Antibody Fv variants against an NtrC family response regulator

The starting design was an antibody Fv modelled against a DNA-binding NtrC family response regulator from the Rhizobium/Agrobacterium group. Every structure and binding outcome described here was predicted by computation, not measured.

Starting design: VH: QITLKESGPTLVKPTQTLTLTCTVSGFRLSSASVHWIRQPPGKALEWLGVIIFFAGPNYNAAFMSRLTITKDNSKNQVVLTMNNMDPVDTATYYCARDLGIDSPLDYWGQGTLVTVSS VL: DIQMTQSPSSLSASVGDRVTITCKASQDIDELLAWYQQKPGKAPKLLILDADFSRTGVPDRFSGSGYGTDFTFTISSLQPEDIATYFCQQYHDFPYTFGQGTKLEIK

Target: MYQRTVLIVEDEFLIRIVLADTLANEGFDVVEAANVLEAVAVLGQRKIDAVITDIDMPGGLSGLDLAKMISTTHRDVPVIIASGGHRLQADELPGDAVFVPKPYGLEAIAAMVGEMTERGTSRIAG

In silico complex, binder last:
Amino acid sequence: MYQRTVLIVEDEFLIRIVLADTLANEGFDVVEAANVLEAVAVLGQRKIDAVITDIDMPGGLSGLDLAKMISTTHRDVPVIIASGGHRLQADELPGDAVFVPKPYGLEAIAAMVGEMTERGTSRIAG
Amino acid sequence: QITLKESGPTLVKPTQTLTLTCTVSGFRLSSASVHWIRQPPGKALEWLGVIIFFAGPNYNAAFMSRLTITKDNSKNQVVLTMNNMDPVDTATYYCARDLGIDSPLDYWGQGTLVTVSS
Amino acid sequence: DIQMTQSPSSLSASVGDRVTITCKASQDIDELLAWYQQKPGKAPKLLILDADFSRTGVPDRFSGSGYGTDFTFTISSLQPEDIATYFCQQYHDFPYTFGQGTKLEIK
């Protein structure tokens, strides 16, 4: 049986755990990272089917930097970018990334991941 | 390059059903929502509804009884169906993409004028 | 439904003038307001989102401000190519609703 793996990149522990539990209850394998450098290490070591990242995290790199890297090095990996105070324009959204304002509904995030990672639905239009 | 294009009949008789197709390119319908908006000649824009990529359609209550929006991700198509057309429904119909969740409409199709008359 | 009331409905100004258009929401919409430019025979073009955030590539003379119910769109120095109809739009709640538009003309 093929299980889809989701990487959660979030520096706030309680937010990260609640989101991980929600996705696990929906049948996903969940991997956690607290910052961009940990996320990069995970992406280099194992197959990841989707990434959910916060924009603002400690360390020199943002979730937007992570999303830009993924759009070039892991082009088929969809990304959800969450922010509490920063809105992104379409030309700032790399690849097929989706922006979600905080606070977000956990059921909505799970539905987004399901749609974005479903086979036959994740190709560039045209 | 992101594009949307509306296609379908330009003349419809009263009581008939209008079917318009929005064909998209440069983005995936599995990660973007598409809206339908119309503009009667010389009047304000009217929002008809959206197909939310992860949740399905949401309609303006004023049109809900006769409006259906569907999509086919693999065909890059979003389809508007509007029953029981009336001359007051004469308008330019647009499809448009949002920037994400609860977002303004960043890319619009060129629009297609649909005239409803005998 | 949230009503968007835009004023004036038409405006005539000279090249170089400062132009101000206002939009009032019937209820609090936070900053969730966009401004569009629509030239004759064309689809609207998004200029400003979140009340005051200019889209990439939009000339600096275009700006927006406001929060809550009262919003302003400004062209700091009107150019000939700015002849168009301008619309506000709220995206706080469905259904999305638009102002009736301001037709801008050059004297």

Numbering is sequential along each chain; binder residues carry VH or VL, and unprefixed residues are the target's. VH F53 and VH F54 lay against the helix spanning A108 to M116, while VH I101 reached V100 on a neighbouring strand. VH R28 and VH K71 formed salt bridges with D96 and E115, respectively, and CDR-L2 met the loop from R87 to D91. Each design was built on and compared with the template, the best design so far.

1. VH F54Y replaced a CDR-H2 ring resting on A108, A111 and M112. The design was a better predicted binder and became the template. Tyrosine touched the same residues, so the contacts did not explain the gain, though its hydroxyl may suit a partly exposed site.

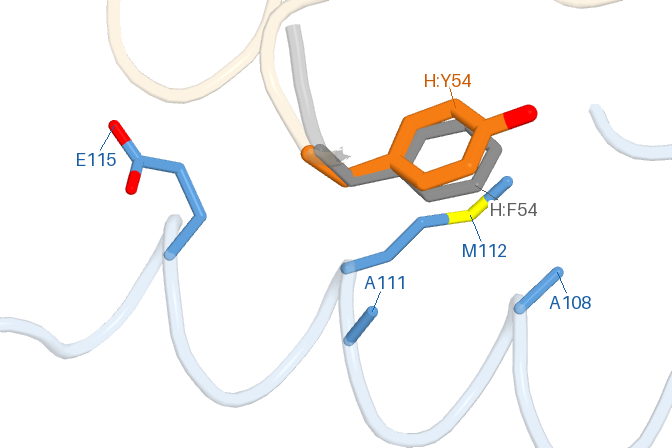
VH F54Y beside A108, A111, M112 and E115, with the old side chain gray, the new one orange and target residues blue. The close-ups each come from a single predicted structure, whose polar contacts are dashed; the text follows the consensus of the predictions, so the two can differ.

2. VH S103T altered a CDR-H3 serine hydrogen-bonded to R87. The modelled interaction got stronger, and the replacement was kept. Threonine had no consistent partner and VL D50 lost its salt bridge to R87, but VH R28 gained hydrogen bonds to D76 and D96, and VH G26 to A125. The benefit may have come from a shift in how the Fv sat.

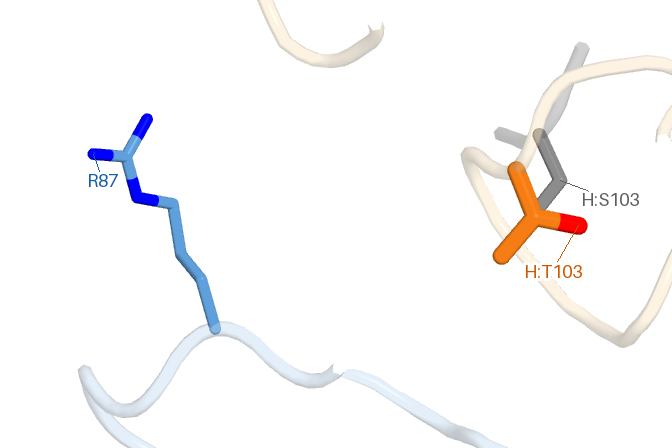
VH S103T near target R87.

3. VH S31R enlarged a CDR-H1 residue that grazed D96, V98 and M116. This was predicted to be damaging and was dropped. The arginine bonded to D96 and the D76 backbone and touched P78 and M116. VH R28 traded its own D76 backbone bond for a salt bridge, suggesting that the arginines competed.

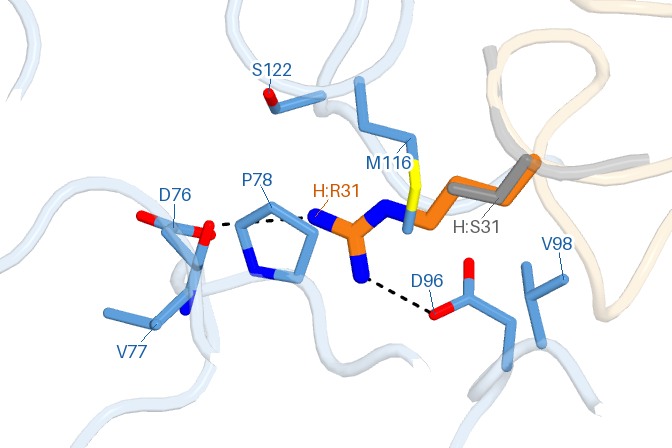
VH S31R among target D76, P78, D96 and M116.

4. VH F53I removed the CDR-H2 ring seated among V98, M112, E115 and M116. The result was a far poorer predicted binder, which could not be placed reliably on the target. A shorter, branched side chain probably could not fill this largely hydrophobic site.

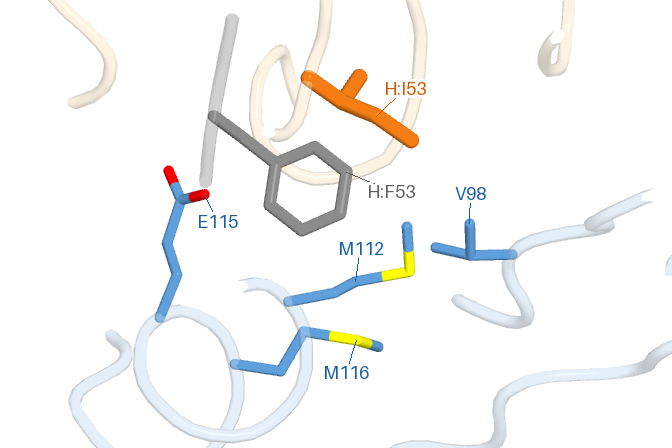
VH F53I with target V98, M112, E115 and M116.

5. VH D102I made a CDR-H3 residue that brushed P101 hydrophobic. The modelled interaction weakened, so the template stood. Isoleucine only skimmed R87, and VH R28 lost hydrogen bonds to D76 and D96. The new nonpolar surface seemed to find nowhere to bury itself.

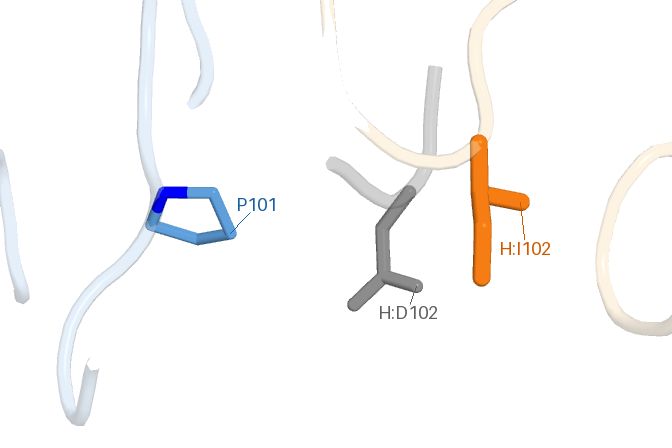
VH D102I near target P101.

6. VL T56Y changed a CDR-L2 threonine hydrogen-bonded to Q89 and D91. It was predicted to be tolerated, without gain, and was not kept. Tyrosine held the backbone bond to Q89 and lay against D91, so the lost side-chain bonds were apparently dispensable or offset by packing.

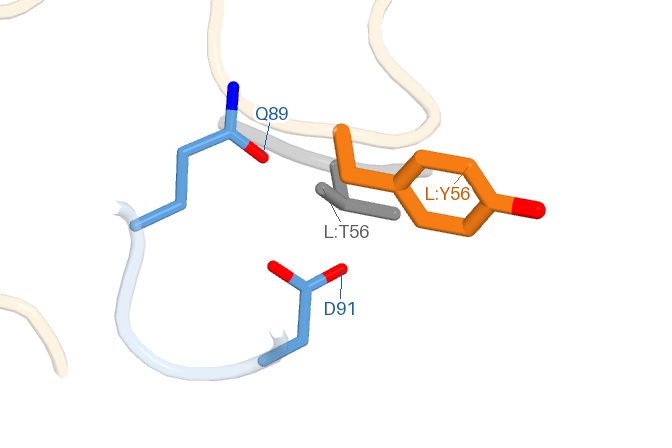
VL T56Y beside target Q89 and D91.

7. VH R97H + VL D50S changed a CDR-H3 arginine with no regular target partner and a CDR-L2 aspartate lying against R87. The pair gave a poorer predicted binder. Histidine grazed A90 and serine still met R87, but VH R28 and VL T56 lost hydrogen bonds. Either replacement might have unsettled the loops.

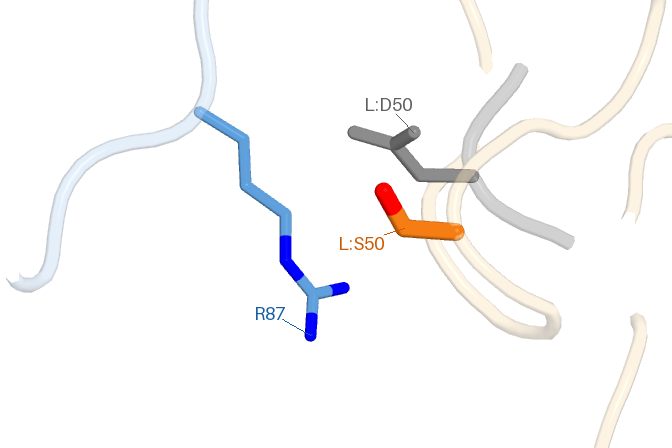
VL D50S next to target R87.

8. VH I101L + VL F53L replaced a CDR-H3 residue touching V100, P101 and M112, its backbone bonded to F99, and a CDR-L2 ring covering R87, L88 and Q89. Together they were predicted to be damaging. VH L101 lost F99 and V100, VL L53 kept only R87, and VH L99 also lost its backbone bond to F99. A looser fit at either site could have been responsible.

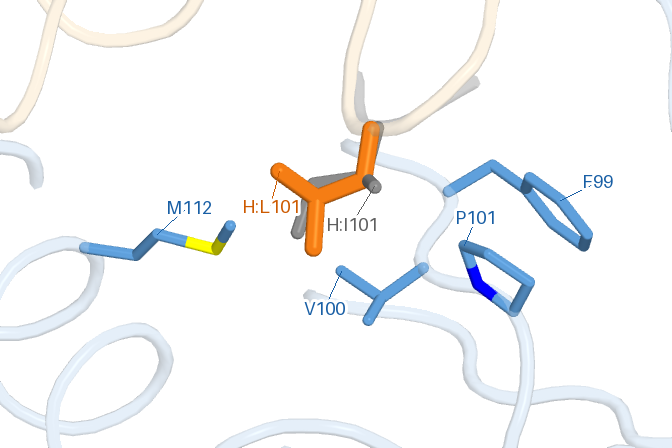
VH I101L with target F99, V100, P101 and M112.

9. VH S30N lengthened a CDR-H1 serine that touched E115 and bonded to the T121 backbone. Predicted binding was essentially unchanged, and the template stayed. Asparagine bonded to the E115 backbone instead, plausibly an even exchange.

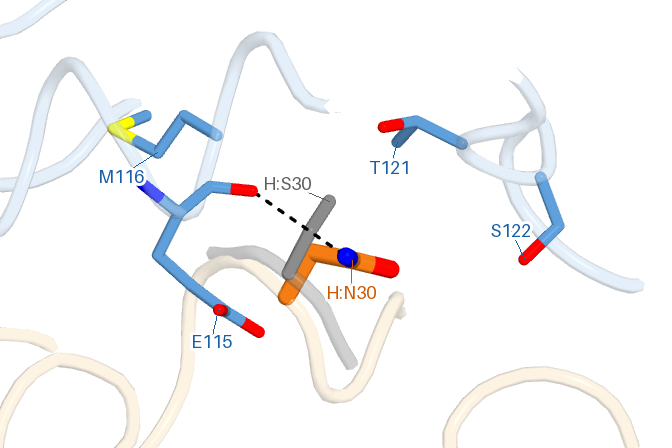
VH S30N near target E115, M116 and T121.

10. VH S30L + VL F53E made that same serine, beside E115 and T121, hydrophobic and put a charge in place of the ring over R87 to Q89. The modelled interaction got much weaker, with no dependable bound arrangement. Loss of a hydrogen bond, of aromatic packing or of both may have been the cause.

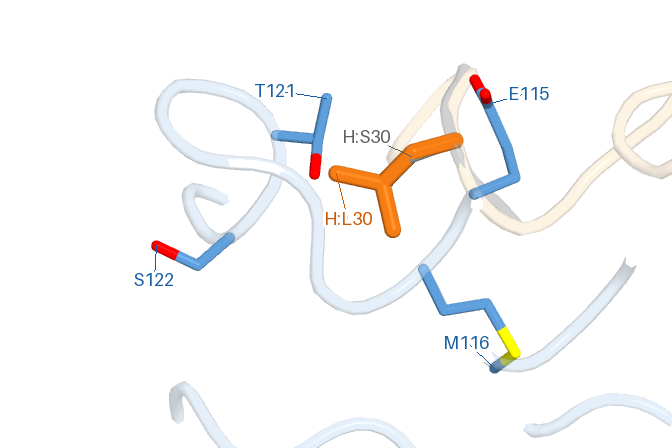
VH S30L overlaid on the template's pose, near target E115, M116 and T121.

11. VH F27E + VH F53K put charges in place of a CDR-H1 ring that brushed D96, I124 and A125 and the CDR-H2 ring on V98, M112, E115 and M116. This was predicted to be severely damaging, and the Fv's placement became uncertain. Lysine probably suited the hydrophobic site badly, although the glutamate could also have disturbed CDR-H1.

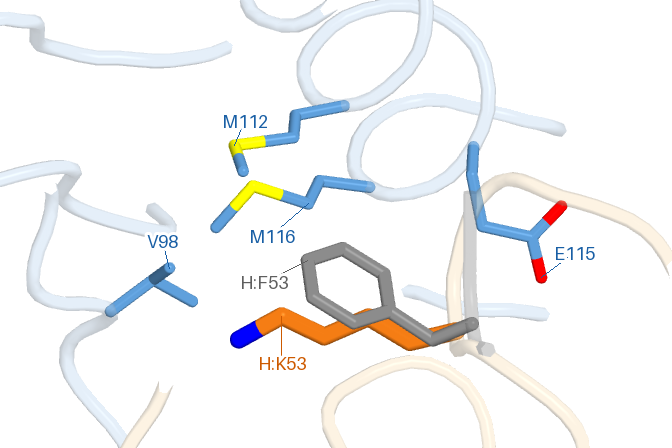
VH F53K overlaid on the template's pose, with target V98, M112, E115 and M116.

12. VH F53M swapped the ring on V98, M112, E115 and M116 for a flexible nonpolar chain. The design was a much poorer predicted binder. Methionine still reached V98, M112 and M116 but lost E115. Taken with the isoleucine result, this suggested that the site needed the breadth of a ring as well as hydrophobicity.

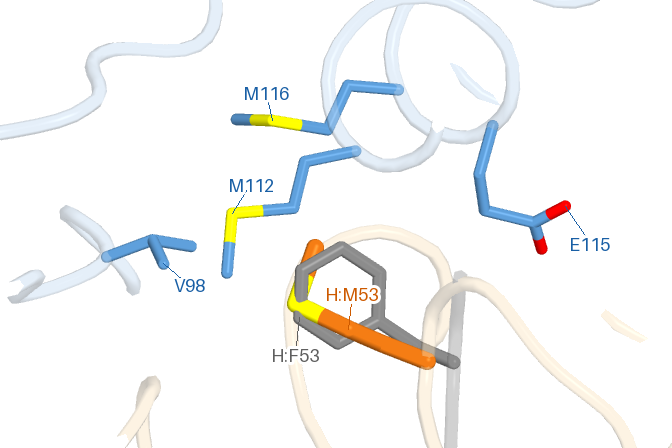
VH F53M among target V98, M112, E115 and M116.

13. VH R28I removed a CDR-H1 arginine that paired with D96, bonded to the D76 backbone and lay along P78 and S122 to I124. The modelled interaction got weaker. Isoleucine touched only D96 and R123, and nearby binder contacts with T121 and A125 disappeared. Both charge and reach likely mattered.

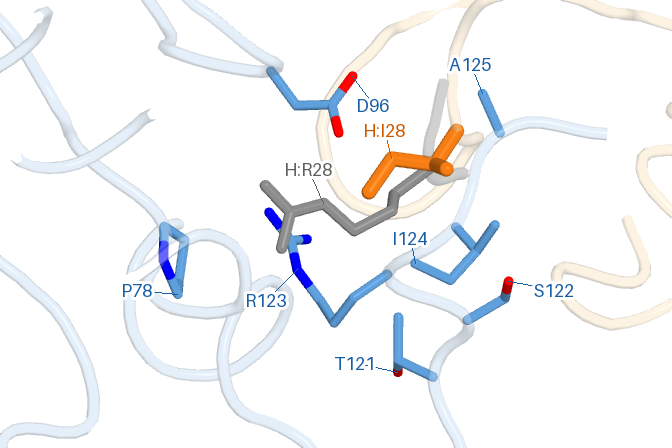
VH R28I with target P78, D96, R123 and I124.

14. VH L99V + VL E31S shortened a CDR-H3 leucine that touched A90 and shared a backbone bond with F99, and neutralised a CDR-L1 residue lacking stable target contact. The pair was predicted to be advantageous, and both entered the template. Valine kept the F99 bond and met L93, serine remained unengaged, and VL R55 settled against D91, although VH R28 lost its D76 backbone bond. A closer CDR-H3 fit was plausible, but neither replacement was tested alone.

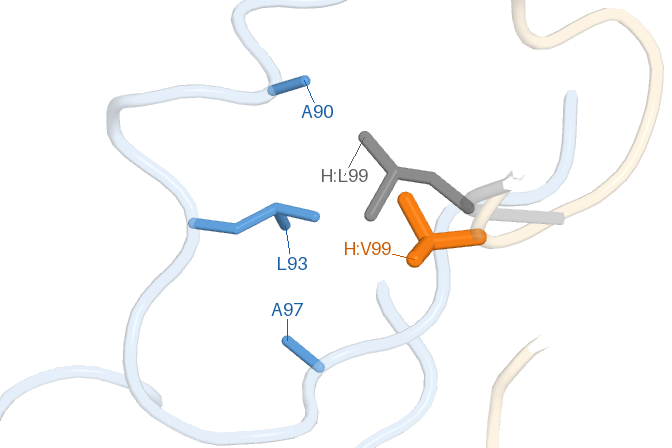
VH L99V beside target A90, L93 and A97.

15. VH I101Y enlarged the residue bonded to the F99 backbone and nestled against V100, P101 and M112. A far poorer predicted binder resulted. Tyrosine kept those contacts, but VH V99 lost its F99 bond, VH D102 left P101, and VH D106 approached the like-charged D91. The bulkier ring probably displaced CDR-H3.

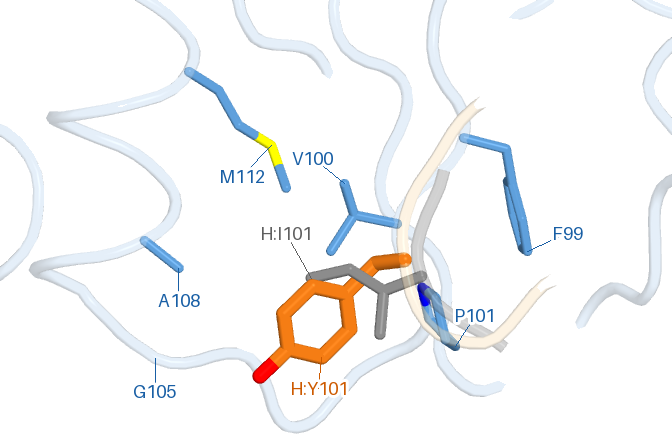
VH I101Y among target F99, V100, P101 and M112.

16. VH G26V added a side chain at a CDR-H1 position that no longer held a lasting target contact. The modelled interaction stayed about level, and glycine was retained. Valine merely brushed D96, which VH S31 now also touched; the position appeared peripheral.

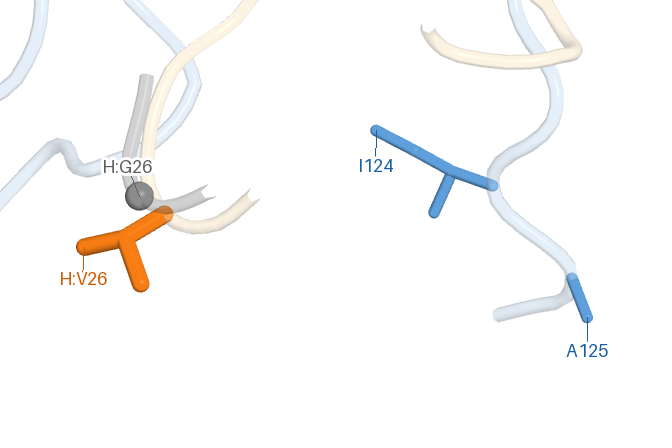
VH G26V near target I124 and A125.

17. VL S31G + VL L49Y changed a CDR-L1 and a framework residue, neither in persistent contact with the target. Both together were predicted to be tolerated but were not adopted. Glycine stayed clear, while tyrosine met Q89 and bonded to the A90 backbone. VL R55 lost its packing against D91, perhaps cancelling that gain.

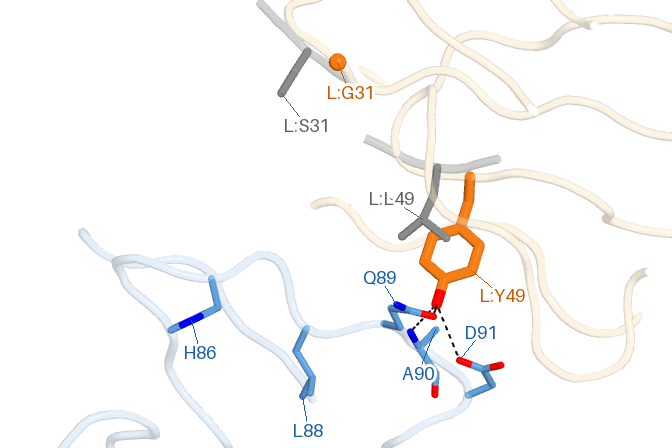
VL S31G + VL L49Y with target L88, Q89, A90 and D91.

The best overall was design 14, carrying VH F54Y + VH L99V + VH S103T + VL E31S. It was a far better predicted binder than the start, with a confidently modelled interface.

Final design: VH: QITLKESGPTLVKPTQTLTLTCTVSGFRLSSASVHWIRQPPGKALEWLGVIIFYAGPNYNAAFMSRLTITKDNSKNQVVLTMNNMDPVDTATYYCARDVGIDTPLDYWGQGTLVTVSS VL: DIQMTQSPSSLSASVGDRVTITCKASQDIDSLLAWYQQKPGKAPKLLILDADFSRTGVPDRFSGSGYGTDFTFTISSLQPEDIATYFCQQYHDFPYTFGQGTKLEIK

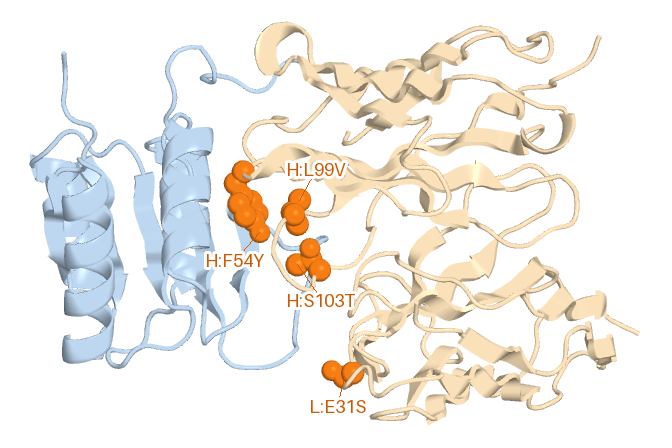
The final complex, with the target pale blue, the binder pale orange and side chains differing from the start as orange spheres.

The predictions favoured aromatic rings on the target helix: phenylalanine at VH 53 against M112, M116 and nearby V98, and tyrosine at VH 54 over A108 and A111. Along the strand they favoured compact, branched side chains, with VH V99 and VH I101 bonding backbone to backbone with F99 and VH T103 resting against it. Around this core, the preferred design paired VH R28 with D96, VH K71 with E115 and VL R55 with D91, and laid VL F53 over L88 and Q89. VH 26 and VL 56 appeared permissive, and VH 30 accepted another polar residue. The predictions argued against removing the VH 53 ring, adding bulk at VH 101, placing another arginine at VH 31, or making VH 28 or VH 102 hydrophobic.